# Reworking a three-part minibinder, one step at a time

The target is a DUF4230 domain-containing protein from Saprospiraceae, and the stretch used here may be only one domain of it. DUF marks a domain of unknown function.

Target sequence: MSNEVILNQIKEVAKLVSVEGYFTEIYKYKNYYNLDWSIFTKRALVRVKAKVSMGIDLNKMKFDFDETSKTLTIGPMPQPELFSIDHDIDYYDISEGTFNSFSSDDFNKINNDVKQYIRNVALKSELPQRAKLQSQKTLETIRILAETAGWKVIEEGIAPEKG

The site combines two kinds of surface. On one side are target helices, with Thr138, Thr141, Leu145, Thr148 and Ala149 along one of them and Leu127, Arg130 and Gln134 on the run before it. On the other is an exposed strand from Leu16 to Glu25, with Leu58, Phe63 and Phe65 nearby. Much of this is non-polar, but charged residues such as Glu20, Glu67 and Arg130 are mixed in.

The binder is a 70-residue minibinder.

Starting design: ERKREIRERYLSILPEFIEENSGDETVRVRRDDDDDDGGGSSSYFKVKLSPNLVLFLLSIIARLVDDDDD

Folding the sequences together gives this model.
């Protein structure tokens, strides 16, 4: 079997994880009912620990080996994307005067809100830029390896710019 | 002979790349410097070379070197 089959199998399965971000955040949940008494205000302070993985999807890249001309054509690098958020929630502080009023709907909303909160934190952090840099470094290493073996490297996807 | 020379150069290049892109390189960013007695929040980044990246690089290397026998 050729190495081409192995490469295609990796690309079909793999999202290339370039960086992982670890976040420990405090999330303040507040569900307010019109009056400003503790009975009508639900509050929770939760600690969220999250692992966020970002990288590039290899299925969106072209790696074409022309063995006759010894030319490797590399398609454009896609933007890094968030692959996964694995989070764990610890309820750090719940108002004891209102705890018995917390419903399953409240806890479900907290879970949904936390996931969105972590996504926003991750996307506004240094993680996207580090994922981009790591992906670029990986492509540069591939170029060096190819040139060392005598291959010509052509990178596609430099978007045309108007003059 | 040419394959041997290429493999020796790869033995120089790949360890440096793997060392730079593996392990638990932690970058600590204090997002919350208005720390109070609330325990503070912090965010850490860990750059980690995935196993899929290593397999991908090995498959690329195999394609780059393996075609000379024909």
């Amino acid at each position: 079997m050729s190495n081409e089959v192995i490469l295609n199998q990796i690309k079909e399965v793999a999202k290339l994880v370039s960086v992982e971000g670890y976040f420990t955040e405090i999330y303040k949940y507040k569900n307010y009912y019109n009056l400003d008494w503790s009975i009508f205000t639900k509050r929770a302070l939760v600690r969220v620990k999250a692992k966020v993985s970002m990288g590039i999807d290899l299925n969106k890249m072209k790696f074409d080996f022309d063995e006759t001309s010894k030319t490797l054509t590399i398609g454009p690098m896609p933007q890094p994307e968030l692959f996964s958020i694995d989070h764990d929630i610890d309820y750090y502080d719940i108002s004891e005067g209102t705890f018995n009023s917390f419903s399953s709907d409240d806890f479900n909303k907290i879970n949904n809100d936390v996931k969105q909160y972590i996504r926003n934190v991750a996307l506004k952090s240094e993680l996207p830029q580090r994922a981009k840099l790591q992906s670029q470094k990986t492509l540069e290493t591939i170029r060096i390896l190819a040139e060392t073996a005598g291959w010509k490297v052509i990178e596609e996807g430099i978007a045309p710019e108007k003059g | 002979e040419r394959k041997r020379e290429i493999r020796e150069r790869y033995l120089s290049i790949l360890p440096e790349f793997i060392e730079e892109n593996s392990g638990d390189e932690t970058v600590r960013v204090r997002r919350d410097d208005d720390d109070d007695d609330g325990g503070g929040s912090s965010s850490y980044f860990k750059v980690k070379l995935s196993p899929n990246l290593v397999l991908f690089l090995l498959s690329i290397i195999a394609r780059l070197v393996d075609d000379d026998d024909d």

Its helix 1 lies along the target's Thr138 to Ala149 helix, its strand 2 pairs with the target strand at Glu20, Tyr22 and Thr24, and its helix 2 covers Leu58, Phe63, Phe65 and Trp151. Every structure and every change in binding below is computed, resting on how a structure prediction model rates each variant's interface; nothing is measured. Each step alters the best design so far, called the baseline.

## Step 1: R9Q, L53K and R63L

Q: Arg9 sits on helix 1, Leu53 and Arg63 on helix 2. What happens when they become Gln, Lys and Leu?

A: The variant ranks worse, so the starting design remains the baseline. There, Arg9 rests against the target's Thr148, Leu53 against Leu16 and Thr138, and Arg63 against Phe65. The model cannot place any of the three replacements with confidence. A charged Lys in place of Leu53's non-polar contact is a plausible cost, but the substitutions are not separated.

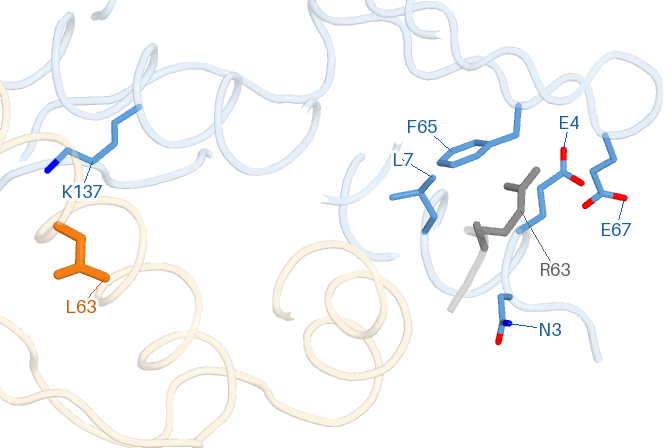
Close-up of R63L, with the variant laid onto the earlier design's pose: old side chain gray, new one orange, and target residues, including Leu7, Phe65 and Glu67, blue. Only one of the repeated predictions is pictured each time, with dashes for its possible hydrogen bonds; the text counts only contacts that most of the models share.

## Step 2: Y10L, F45Y and D68V

Q: What do Leu at position 10 on helix 1, Tyr at 45 on strand 2 and Val at 68 near the tail do together?

A: This one ranks better and becomes the baseline. Tyr10 hydrogen-bonds to the backbone of the target's Leu145; Leu10 gives that up but touches Ala149 as well as Leu145 and Thr148. Phe45 leaves Gly21 and Phe23, and Tyr45 settles on Leu127 and Arg130, with a hydrogen bond to Arg130. Tyr's polar hydroxyl probably suits that arginine better than Phe does. Position 68 has no steady contact either way, and the gain belongs to the set.

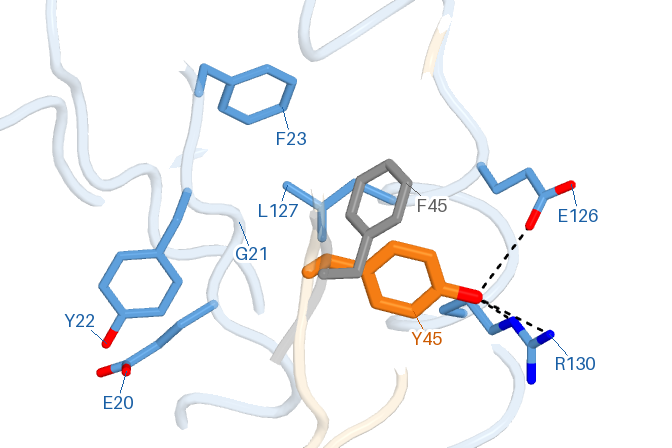
Close-up of F45Y with the target's Phe23, Glu126, Leu127 and Arg130.

## Step 3: Y44I, K46R and D67A

Q: Two substitutions fall on strand 2 and one near the end of helix 2. How does the trio fare?

A: Computed binding goes up, and all three are carried forward. Ile44 keeps the backbone pairing with the target's Tyr22, and Arg46 keeps Lys46's pairing with Glu20 and its contact with Tyr22. Ala67 still touches the target's Glu67 and adds Trp151. Removing an acid beside Glu67 likely helps, even though Arg63 loses its salt bridge to that same residue. No single substitution can claim the gain.

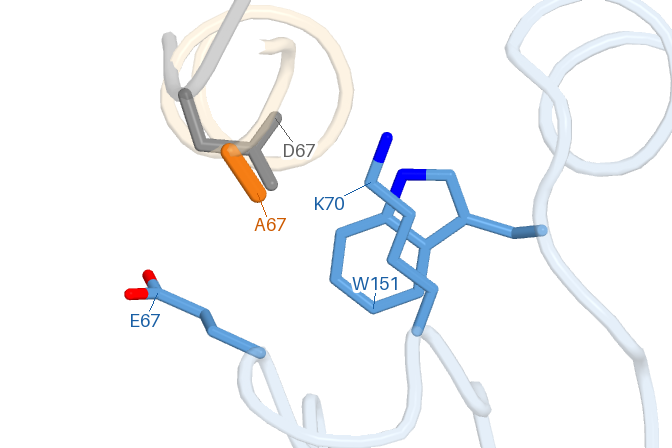
Close-up of D67A with the target's Glu67, Lys70 and Trp151.

## Step 4: R46E and A67E

Q: What if both Arg46 and Ala67 become Glu?

A: The predicted effect is negative, and the baseline stays. Arg46 had paired with Glu20 through the backbone and rested on Tyr22; Glu46 only grazes both. Glu67 of the binder keeps the contacts with the target's Glu67 and Trp151, but now faces a like charge. Each substitution puts an acid near a target acid, so repulsion is the likely common thread.

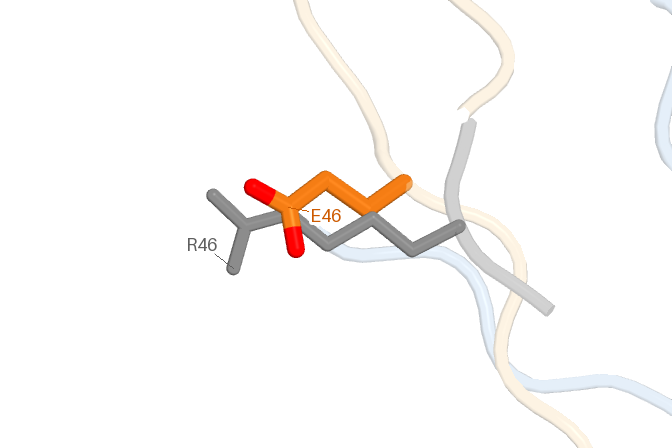
Close-up of R46E, with the old binder laid onto the new pose; no target residue is close enough to be drawn.

## Step 5: L10N, I44Y and R46K

Q: Position 10 takes a polar Asn, while 44 and 46 return to their starting residues, Tyr and Lys. What follows?

A: The variant ranks worse and is set aside. Asn10 gains a hydrogen bond to the backbone of the target's Leu145 but no longer reaches Ala149. Tyr44 and Lys46 lose the backbone pairing with Tyr22 and Glu20. Arg63 regains its salt bridge to the target's Glu67, which does not make up the difference. Losing strand pairing probably matters, though the three changes are entangled.

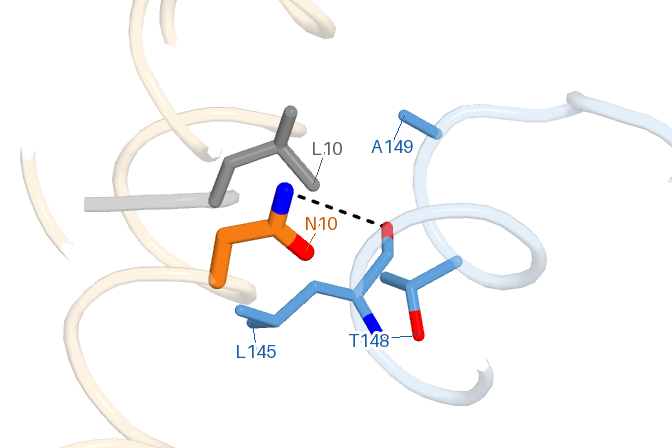
Close-up of L10N with the target's Leu145, Thr148 and Ala149.

## Step 6: S43K

Q: Ser43, on strand 2, only grazes the target. Does a long, positively charged Lys do more there?

A: Computed binding is about level, so Ser43 stays in the baseline. Lys43 reaches Phe23 and Val121 and forms a salt bridge with the target's Glu25, where Ser43 had faint contact with Tyr22 and Phe23. On paper that is a richer set of contacts, and they do not explain why the ranking fails to move.

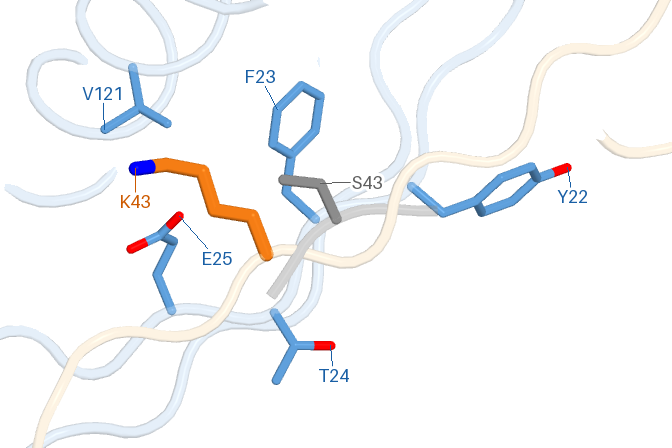
Close-up of S43K with the target's Tyr22, Phe23, Glu25 and Val121.

## Step 7: I6G and R28Y

Q: Ile6 lies near the start of helix 1, and Arg28 on strand 1. What if they become Gly and Tyr?

A: The variant ranks far worse, and the baseline is kept. Ile6 sits against the target's Ala149, while Arg28 has no steady contact to lose. Neither new residue is placed with confidence. Gly has no side chain with which to cover Ala149, a likely part of the loss, but R28Y is not ruled out.

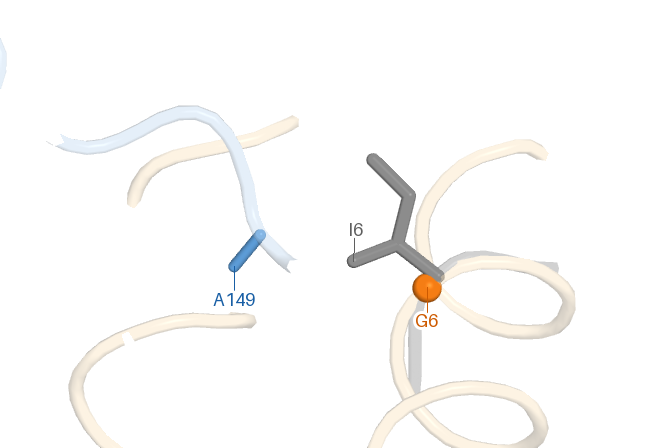
Close-up of I6G with the target's Ala149.

## Step 8: S43V and N52E

Q: Position 43 is tried again, now with a compact non-polar Val, alongside Glu at 52 at the start of helix 2. Which way does it go?

A: The predicted effect is positive, and the pair joins the baseline. Val43 rests firmly on the target's Phe23, which Ser43 only grazed. Glu52 sits against Ala14, where Asn52 had faint contact with Lys15. Elsewhere, Lys48 pairs with Ser18 through the backbone and Ile60 touches Ile142. Val's non-polar surface probably suits Phe23 better than Ser does, though N52E shares the result.

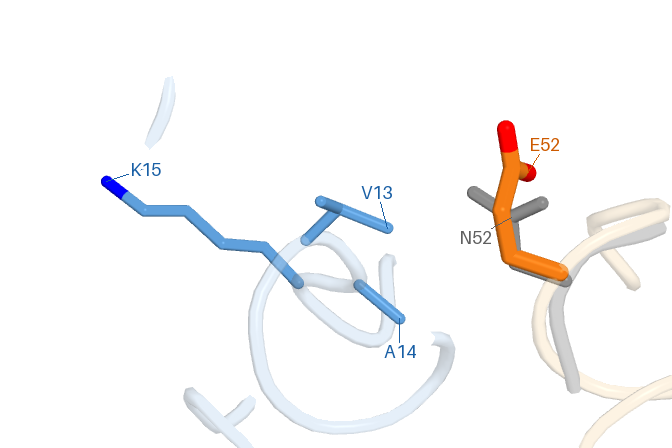
Close-up of N52E with the target's Val13, Ala14 and Lys15.

## Step 9: Y45H and F56V

Q: Two large aromatic residues, Tyr45 on strand 2 and Phe56 on helix 2, give way to smaller ones. What is the effect?

A: Computed binding goes down by a large margin; neither is kept. Tyr45 hydrogen-bonds to the backbone of the target's Glu126 and covers Glu126, Leu127 and Arg130. His45 holds Leu127 and Arg130, with a hydrogen bond to the latter, but loses Glu126. Val56 keeps Ile10 and Leu58 but not Leu7 or Phe63. Lost side-chain bulk is the likely reason, at one position or both.

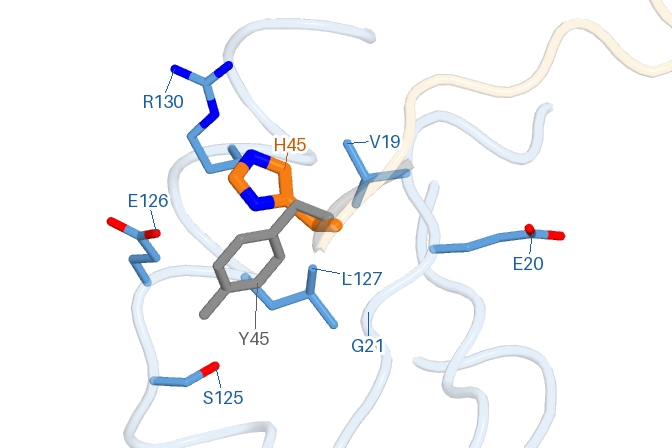
Close-up of Y45H with the target's Glu126, Leu127 and Arg130.

## Step 10: K48H and S59M

Q: Lys48 follows strand 2, and Ser59 is on helix 2. What do His and Met bring?

A: The ranking hardly changes, so the baseline stands. His48 keeps the backbone pairing with the target's Ser18 and gains a hydrogen bond to Glu20, but leaves Val17. Met59 touches Ile10 where Ser59 touched Leu7. Contacts are mostly traded one for another, which may be why little moves.

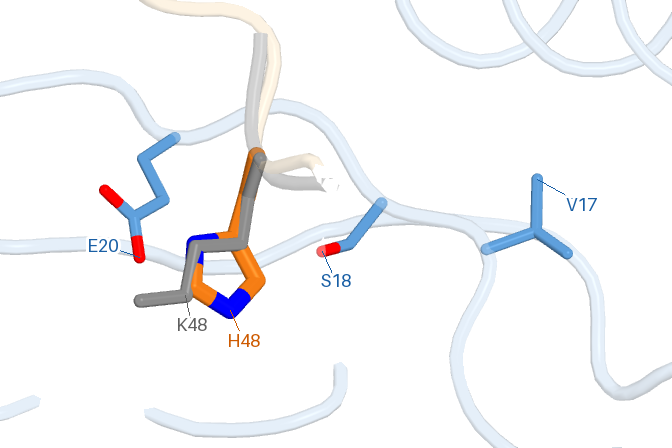
Close-up of K48H with the target's Val17, Ser18 and Glu20.

## Step 11: R9K, I44L and L57R

Q: One substitution falls on each main contact element: helix 1, strand 2 and helix 2. Can the interface take all three?

A: It ranks far worse, and none is adopted. In the baseline, Arg9 rests on the target's Thr148, Ile44 pairs with and covers Tyr22, and Leu57 sits on Ile142. The model places none of the new side chains confidently. Putting a charged Arg where Leu57 meets non-polar Ile142 is a likely problem, but blame cannot be divided.

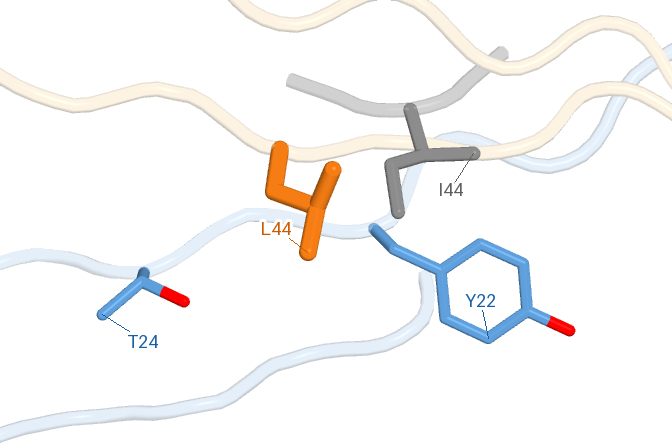
Close-up of I44L, with the variant laid onto the earlier design's pose, and the target's Tyr22 and Thr24.

## Step 12: I13M and R46Y

Q: What if Ile13 on helix 1 becomes the more flexible Met, and Arg46 an aromatic Tyr?

A: The variant ranks worse; the baseline is unchanged. Met13 keeps the target's Leu145 and adds Thr148. Tyr46 keeps the backbone pairing with Glu20 and the contact with Tyr22, but loses Arg46's hydrogen bond to Tyr22. Tyr also lacks the positive charge that suits a place beside Glu20, a possible reason, though I13M came along too.

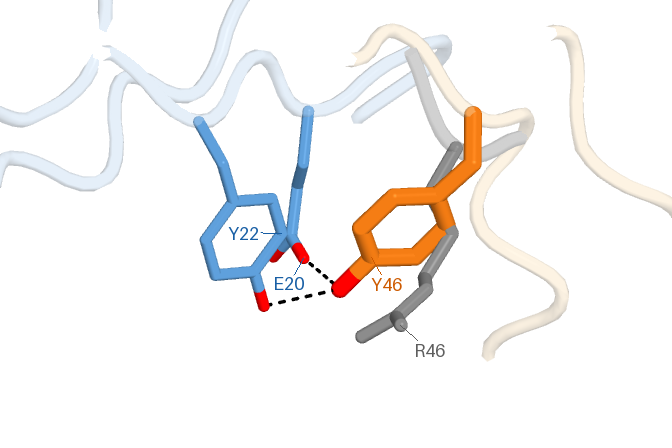
Close-up of R46Y with the target's Glu20 and Tyr22.

## Step 13: N21S, E25K and V43I

Q: Here Asn21 ends helix 1, Glu25 is on strand 1 and Val43 on strand 2. What do Ser, Lys and Ile do?

A: The predicted effect is negative, and all three are dropped. Ser21 keeps the hydrogen bond to the target's Gln134 but less of the contact. Glu25 of the binder has a salt bridge with Arg130, and Lys25 has no steady contact. Ile43 touches Phe23 just as Val43 did. Swapping an acid for a base near Arg130 is the likeliest cost, but the trio is not separated.

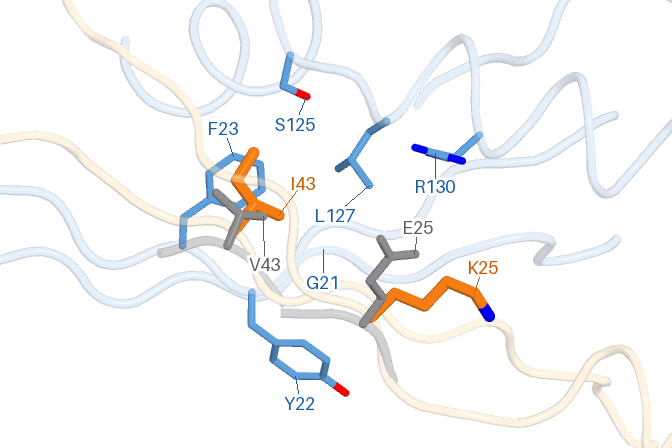
Close-up of V43I and E25K with the target's Phe23, Leu127 and Arg130.

## Step 14: E25Y and R31Y

Q: Two charged binder residues, Glu25 and Arg31 in the loop after strand 1, both become Tyr. Does aromatic surface replace charge?

A: Computed binding falls sharply, and the baseline holds. Tyr25 still touches the target's Arg130, but without a salt bridge. Arg31 has a salt bridge with the target's Glu25 and a hydrogen bond to Tyr117; Tyr31 has no steady contact. Losing two charge pairs at once probably accounts for much of this.

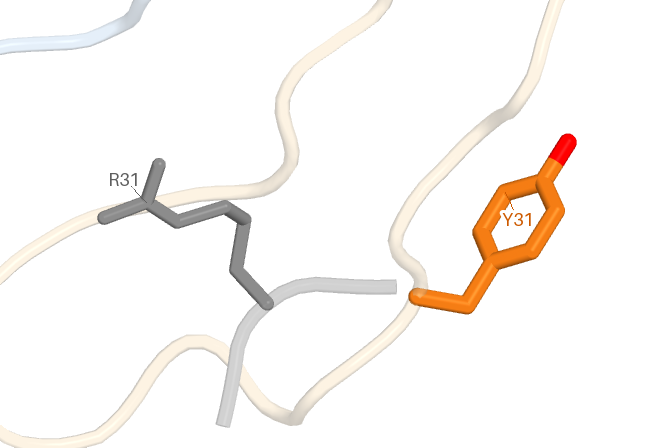
Close-up of R31Y, with the old binder laid onto the new pose; no target residue is close enough to be drawn.

## Step 15: I13Q

Q: Ile13 changes alone this time, to polar Gln. How much rides on this position?

A: A great deal, by the model's reckoning: the variant ranks far worse and is not kept. Ile13 sits squarely on the target's Leu145, whereas Gln13 only grazes Leu145 and Thr148. A polar side chain is likely a poor match for that non-polar leucine. With nothing else changed, the drop belongs to I13Q.

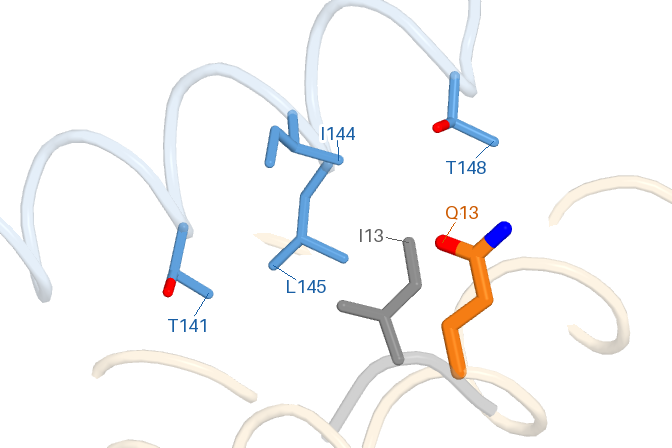
Close-up of I13Q with the target's Thr141, Ile144, Leu145 and Thr148.

## Step 16: F17P, E25R and R46Y

Q: Phe17 on helix 1 becomes Pro, while positions 25 and 46 take Arg and Tyr. What is the outcome?

A: The set ranks far worse, leaving the baseline as it was. Phe17 covers the target's Thr138 and Thr141; Pro17 has no steady contact. Arg25 loses the salt bridge with Arg130, and Tyr46 again loses the hydrogen bond to Tyr22. Pro is much smaller than Phe, which likely contributes, but three changes share the loss.

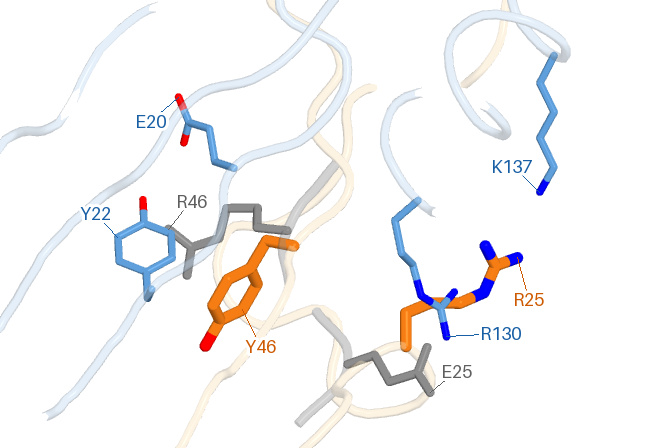
Close-up of R46Y and E25R with the target's Glu20, Tyr22, Arg130 and Lys137.

## Step 17: L53P, F56L and A62L

Q: All three substitutions are on helix 2, and all stay non-polar. Is that enough?

A: Apparently not: computed binding goes down heavily, and the baseline remains. Leu53 rests on the target's Leu16, while Pro53 only grazes Val17, Gln134 and Thr138. Leu56 keeps Leu58 and Phe63 and picks up Ile142, but loses Leu7 and Ile10. Leu62 has only faint contact. On strand 2, Arg46 loses its backbone pairing with Glu20. Smaller side chains at 53 and 56 may leave gaps, but no one change is isolated.

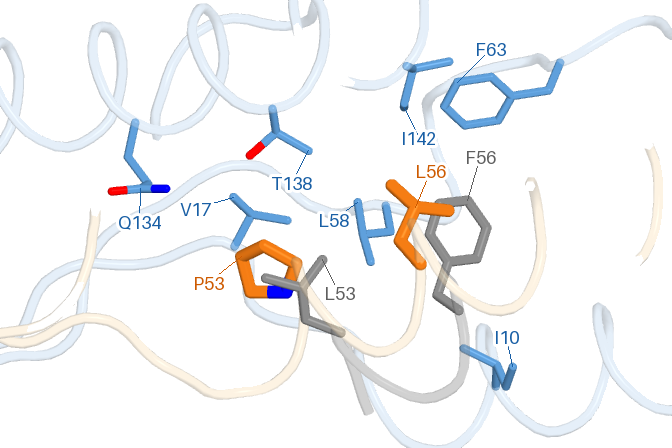
Close-up of F56L and L53P with the target's Ile10, Val17, Leu58, Phe63 and Thr138.

## Step 18: V47T

Q: Val47, on strand 2, touches the target's Gln134. What does a similar-sized but more polar Thr do?

A: It ranks better, and Thr47 enters the baseline. The contact with Gln134 remains, while Lys48 loses its backbone pairing with Ser18. Thr's polar hydroxyl may suit polar Gln134 better, but the contacts show no clear source for the gain. As a lone substitution, it does earn the credit.

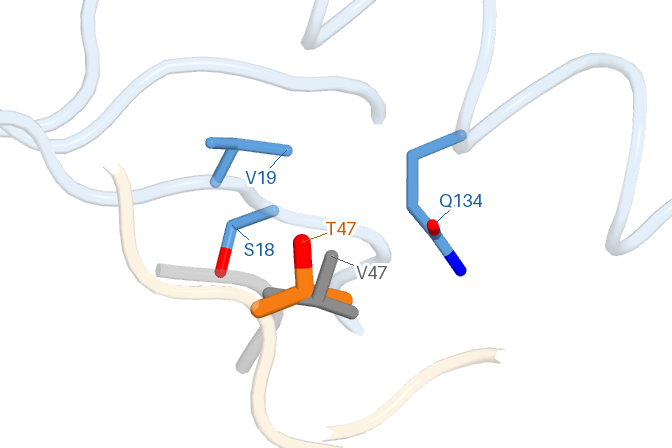
Close-up of V47T with the target's Ser18, Val19 and Gln134.

## The design that comes out on top

The last baseline is the overall best, and it ranks far better than the start. It carries Y10L, S43V, Y44I, F45Y, K46R, V47T, N52E, D67A and D68V.

Final design: ERKREIRERLLSILPEFIEENSGDETVRVRRDDDDDDGGGSSVIYRTKLSPELVLFLLSIIARLVDAVDD

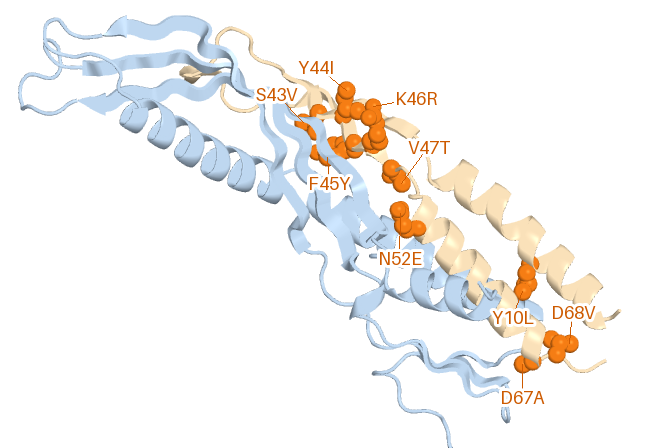
The whole final complex, target pale blue and binder pale orange, with the side chains that differ from the start as orange spheres.

## What this target wants from a binder

The predictions favor a non-polar face on helix 1. Ile13 against the target's Leu145 is the best-supported case, since I13Q fails alone. Ile6, Leu10 and Phe17 look similar, though their replacements were always tested in company.

On strand 2, they favor Val at 43, Ile at 44, Tyr at 45, Arg at 46 and Thr at 47. Only V47T is proven by itself. Arg46 has good indirect support: Glu, Lys and Tyr there all appear in variants that rank worse, and it lies beside the target's Glu20. At 43, extra contacts from Lys bring no gain.

Helix 2 seems to need large non-polar residues at 53, 56 and 57, facing Val17, Phe63 and Ile142, and a small neutral Ala at 67. At the edge, an acid at 25 suits Arg130, since Lys, Tyr and Arg there all come with losses; Arg31 likewise pairs with the target's Glu25.

What to avoid, as far as grouped changes can show, is polar or charged residues on the non-polar patches, acids beside Glu20 or Glu67, a base beside Arg130, and shrinking the large side chains that fill the helix-facing surfaces.